Changes to an antibody Fv directed at serine O-acetyltransferase

The site considered here, on a bacterial serine O-acetyltransferase, mixes two kinds of chemistry. Short strands rich in isoleucine are bordered by loops bearing aspartates, asparagines and an arginine, so a binder faces the problem of covering nonpolar surface without stranding the polar groups beside it. All structures and binding outcomes below are computational predictions, and none has been measured experimentally.

The target sequence is: MGKNTVFSHKGLGVVIGHDTIIGDNCKILHNVTIGGRAGIRANPIIGDNVLIGAGAILLGDIIIGNNVKIGAGSVVVKDIPNNQVVVGNPAKPIKK

The starting Fv is: VH: QVQLVQSGAELKKPGASVKLSCKASGYSYDERAISWVKQATGQGLEWIGEIITIINFTYYNEKFKGRATLTADKSTSTAYMELRSLRSEDSAVYFCARARNRRVPQIWGTGTTVTVSS VL: DIQMTQSPSSLSASVGDRVTITCKASDHIGDSVAWYQQKPGQAPRLLISGATTLATGVPSRFSGSGTGKDYTLTISSLQPEDFATYYCQQYRPDHSTFGGGTKVEIK

Binder residues are marked HC (heavy chain) or LC (light chain), and unmarked residues belong to the target. Numbering is sequential along each chain. Each mutant is made from, and compared with, the best design so far, called the parent.

The first mutant combines HC R32->G, HC I54->Y and HC Y59->D, and it ranks lower than the parent. In the parent, HC R32 forms salt bridges with target D61 and D79, HC I54 lies against I63, and HC Y59 covers I21. The mutant cannot be placed reliably. Losing the salt bridges is a plausible cost, but the three effects cannot be separated.

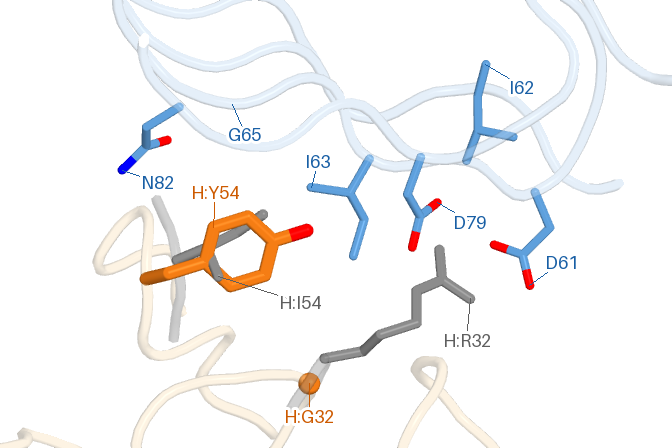
HC I54->Y and HC R32->G, with old side chains gray, new ones orange, and target residues including D61, I63, D79 and N82 blue. The close-ups each come from a single predicted structure, whose polar contacts are dashed; only those that persist from model to model count as bonds in the text.

Together, HC Y29->E, HC R32->E and LC D31->G are expected to reduce affinity. HC Y29 has no stable contact to lose, but HC E32 puts an acid where the parent meets two aspartates, and LC G31 gives up a salt bridge to target R41. Charge mismatch is a reasonable inference, although the mutant's orientation is uncertain.

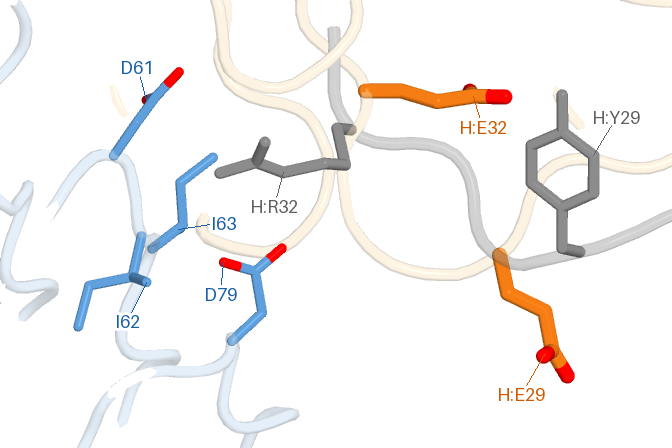
HC R32->E and HC Y29->E, with target D61, I62, I63 and D79.

HC F57->L alone leaves predicted affinity about the same. The phenylalanine rests on target I21, whereas leucine only grazes I21 and I45. HC Y59 also leaves I21, and HC R102 loses its hydrogen bond to the backbone of N43, apparently at little cost. The parent is retained.

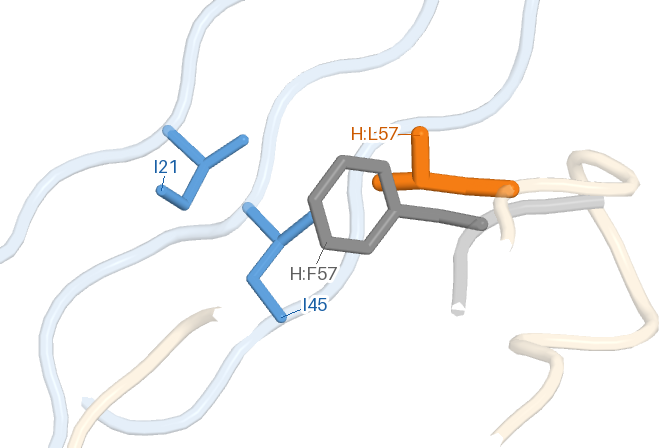
HC F57->L, with target I21 and I45.

The mutant HC I55->V scores above the parent and replaces it. Valine, one carbon smaller, keeps the contacts with target G47, G65 and N66. Nearby, HC F57 gains packing against I45, G47 and D48, while HC I52 loses I63. The shorter side chain may let the neighbouring ring settle more fully onto the strand.

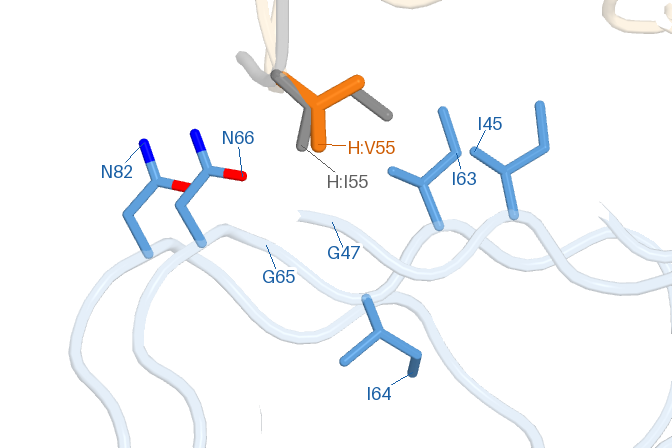
HC I55->V, with target residues including G47, G65 and N66.

With LC D31->S, LC G50->K and LC P93->A, predicted affinity is far lower. The changes remove a salt bridge to target R41, put a positive charge at a position that skims that arginine, and replace a proline lying on D19 and I21. Any of these could contribute, and no dependable complex emerges to distinguish them.

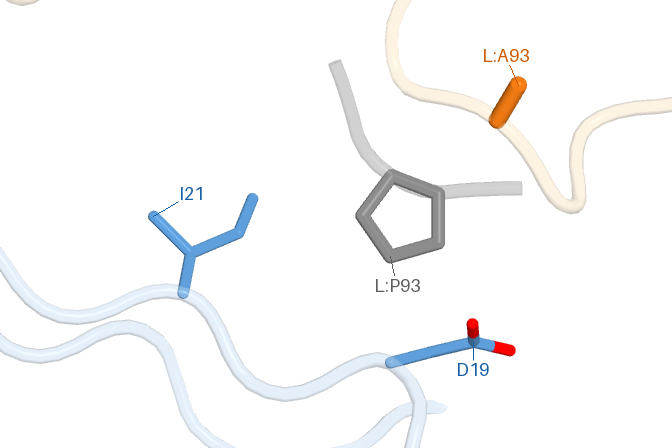
LC P93->A, with the mutant laid onto the parent's pose beside target D19 and I21.

HC F57->L, HC N101->R and LC T52->S together come out far behind in the prediction. The parent's HC F57 now spans target I21, G23, I45, G47 and D48, whereas HC N101 only brushes D61 and LC T52 has no lasting partner. The ring has the most contact to lose, but the mutant's placement is unresolved and the other changes may share the cost.

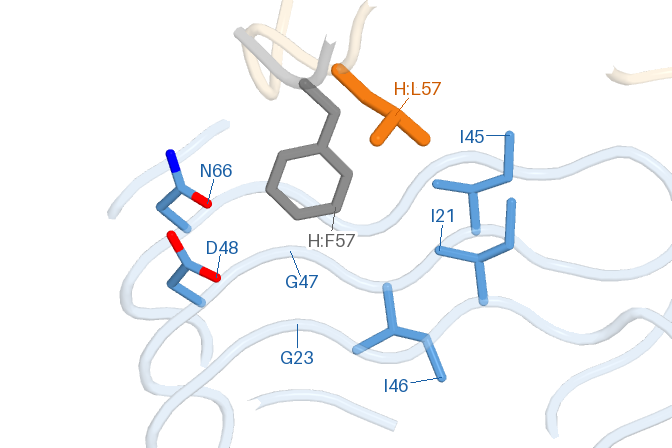
HC F57->L, with target residues including I21, G23, I45, G47 and D48.

A mutant bearing HC V55->T, LC D31->K and LC P93->Y ranks far lower, also without a reliable geometry. Threonine adds a hydroxyl where valine meets target G47, G65 and N66, lysine reverses the charge facing R41, and tyrosine adds bulk beside D19 and I21. Desolvation, repulsion and crowding are all possible causes.

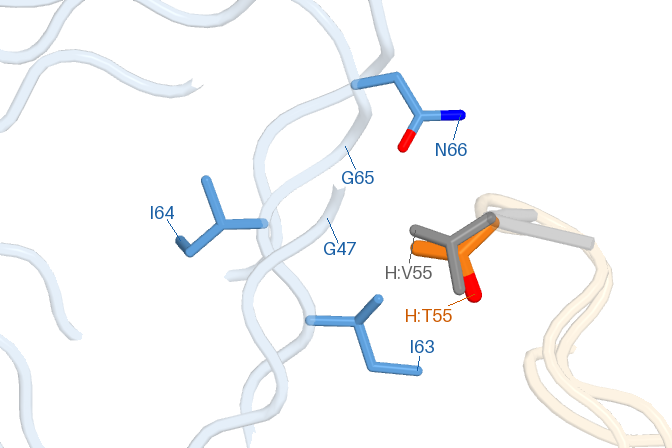
HC V55->T, with target G47, I63, I64, G65 and N66.

On its own, LC P93->I is expected to reduce affinity greatly. Isoleucine fails to keep the proline's contacts with target D19 and I21, and the binder shifts, parting HC V55 from N66 and HC F57 from D48. A beta-branched residue may suit this loop poorly, with consequences that reach the other chain.

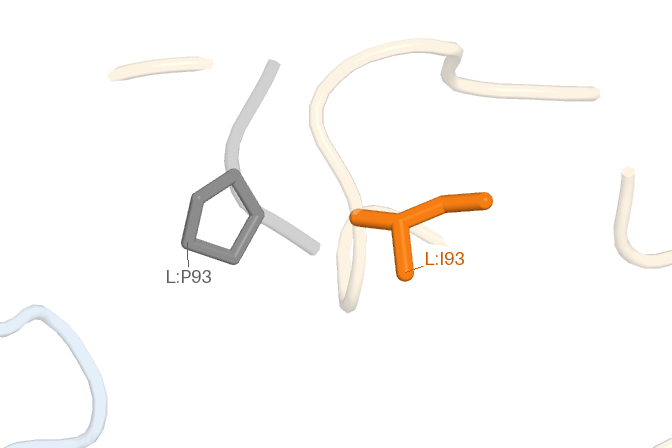
LC P93->I, with the parent laid onto the mutant's pose and no target residue near enough to draw.

The combination of HC E31->N, HC I54->M and LC G30->D comes out ahead in the prediction, and all three are carried forward. The flexible methionine keeps the packing on target I63 and the backbone hydrogen bond to N82, and also reaches G65. LC D30 makes a new, glancing contact with R41. HC position 31 has no persistent contact before or after, though shedding an acid may suit this aspartate-rich site. No single change can be credited.

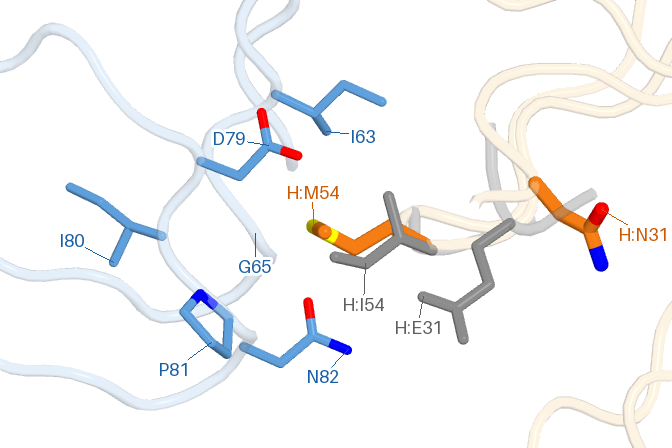
HC I54->M and HC E31->N, with target residues including I63, G65, D79 and N82.

HC M54->I, HC Y59->I and HC R102->F give a mutant that scores below this new parent. HC I54 loses target G65, and HC I59 touches I21 as lightly as the tyrosine does. HC F102 trades the arginine's packing on I45 for I40 and D61, with a backbone hydrogen bond to D61. The new contacts apparently do not repay the losses.

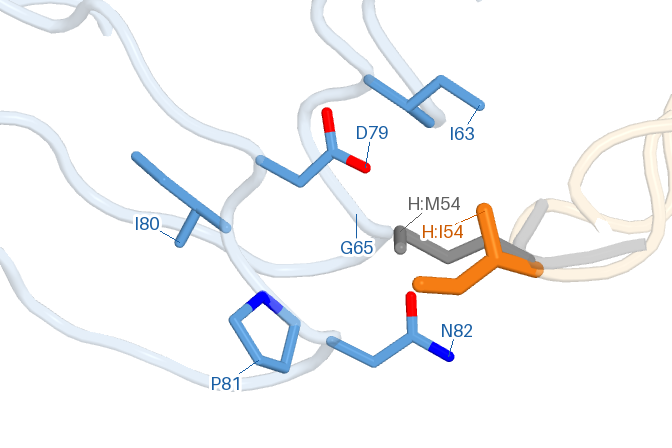
HC M54->I, with target residues including I63, G65 and N82.

LC P93->H ranks about level with the parent and is not adopted. Proline here rests only on target D19, which histidine scarcely reaches, while HC Y59 gains packing on I21. Proline is therefore not indispensable in this parent, and the loop may accommodate histidine more easily than a beta-branched residue.

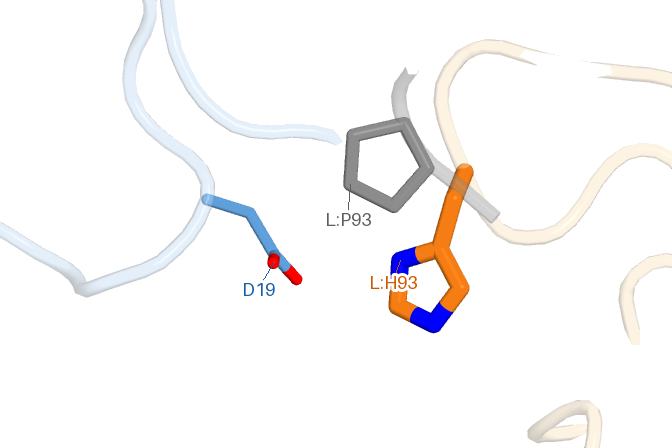
LC P93->H, with target D19.

Predicted affinity is lower for HC I52->A. Isoleucine lies against target I45, and alanine is too short to hold any contact. HC Y59 again gains I21, but this seems not to compensate for the lost nonpolar packing on the strand.

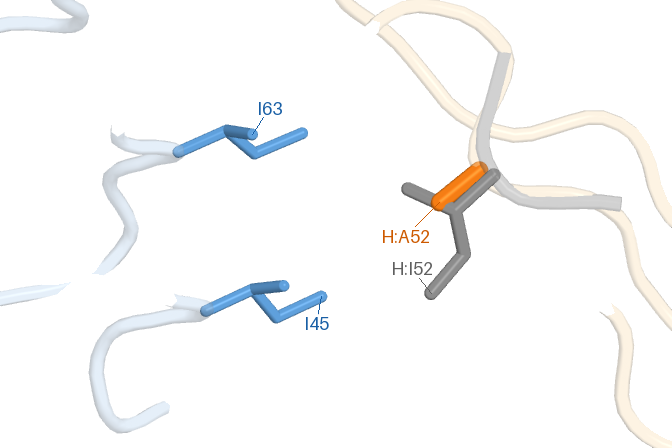
HC I52->A, with target I45 and I63.

Made singly in the current parent, HC F57->L comes out behind in the prediction. The ring's broad coverage of target I21, G23, I45, G47 and D48 shrinks to faint contact with I21 and I45, although HC I52 regains I63. The same change is neutral in the starting design, probably because the ring there has less packing to lose.

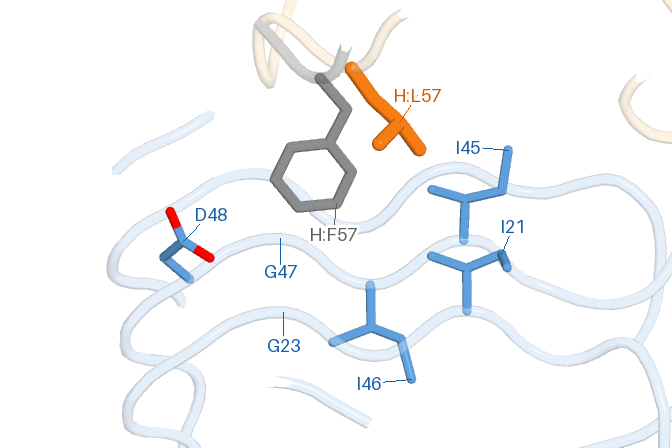
HC F57->L, with target I21, G23, I45, I46, G47 and D48.

The mutant HC R32->V scores far below the parent. Arginine pairs with target D61 and D79, donates a hydrogen bond to the D61 backbone and lies along I63, and valine does none of this. The binder moves, and HC F57 loses G23 and D48. This isolated change suggests that the arginine helps fix the orientation of the whole Fv.

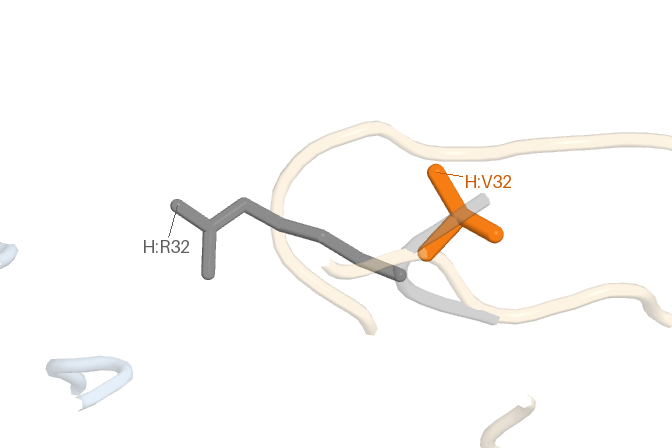
HC R32->V, with the parent laid onto the mutant's pose and no target residue near enough to draw.

Jointly, HC V55->I, HC F57->R and LC S32->R are expected to enhance affinity, and this mutant becomes the parent. HC I55 adds target I63 to the valine's contacts. HC R57 exchanges the ring's packing for a salt bridge with D48 and a hydrogen bond to the I46 backbone. LC R32, replacing an unengaged serine, pairs with D19 and hydrogen bonds to the R41 backbone. Meanwhile, HC R103 takes over I45 from HC R102. Pairing with additional acids plausibly explains the gain, though the changes are not tested separately.

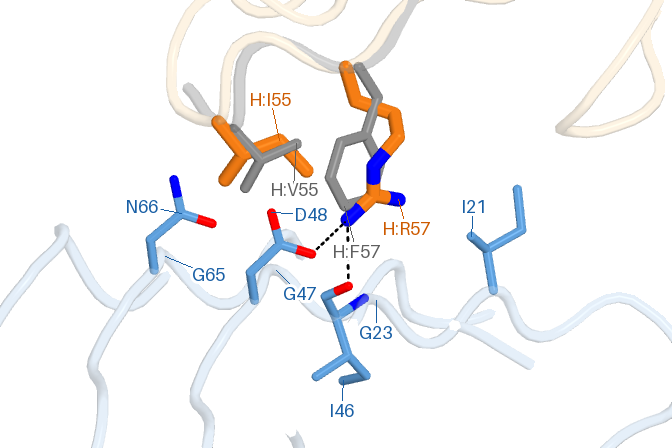
HC V55->I and HC F57->R, with target residues including I46, G47, D48, G65 and N66.

HC N56->D ranks lower than the parent. Neither side chain engages the target steadily, but HC R103 loses its packing on I45. Direct contacts do not explain the result; an added negative charge may simply be unfavourable near an acidic surface.

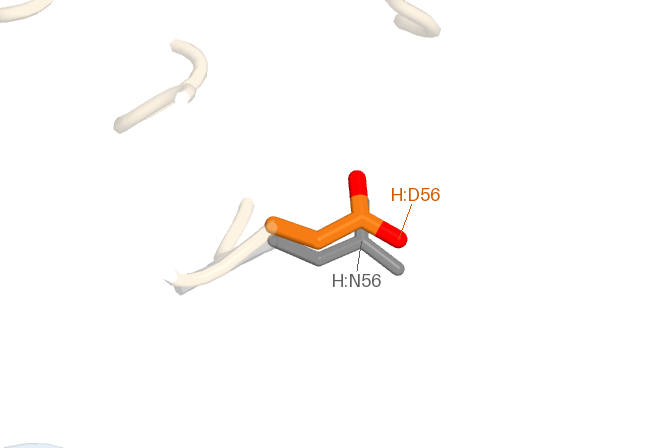
HC N56->D, with no target residue near enough to draw.

The best design overall carries HC E31->N, HC I54->M, HC F57->R, LC G30->D and LC S32->R, with HC position 55 back at isoleucine. It ranks far higher than the start, and its interface is predicted with moderate confidence.

Its sequence is: VH: QVQLVQSGAELKKPGASVKLSCKASGYSYDNRAISWVKQATGQGLEWIGEIITMINRTYYNEKFKGRATLTADKSTSTAYMELRSLRSEDSAVYFCARARNRRVPQIWGTGTTVTVSS VL: DIQMTQSPSSLSASVGDRVTITCKASDHIDDRVAWYQQKPGQAPRLLISGATTLATGVPSRFSGSGTGKDYTLTISSLQPEDFATYYCQQYRPDHSTFGGGTKVEIK

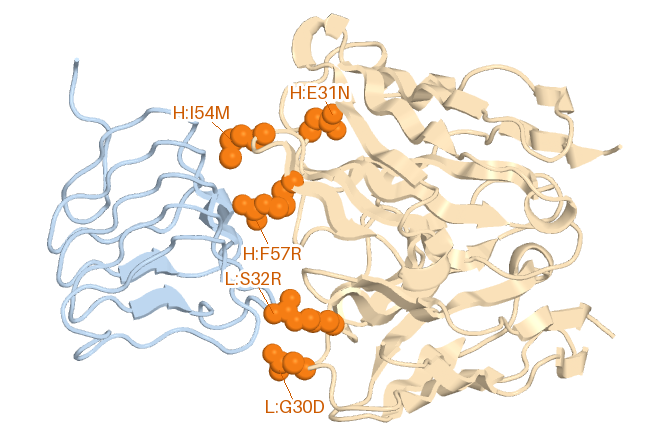
The whole final complex, with the target pale blue, the binder pale orange, and side chains that differ from the start as orange spheres.

The predictions favour a nonpolar centre surrounded by matched charges. At the centre, HC I52 covers target I45, while HC M54 and an aliphatic residue at HC 55 cover I63 and the neighbouring glycines. Around them, arginines meet the target's acids: HC R32, the best supported, at D61 and D79, HC R57 at D48, and LC R32 and LC R92 at D19. Target R41 takes the opposite charge, supplied by LC D30 and LC D31. HC 57 is served by either a well-seated aromatic ring or an arginine, and LC 93 by proline, with histidine tolerated. The predictions disfavour shortening HC R32 or HC I52, leucine in place of a well-seated HC F57, isoleucine at LC 93 and aspartate at HC 56. Removing the acid at LC 31 also appears unfavourable, although that evidence comes only from combined changes.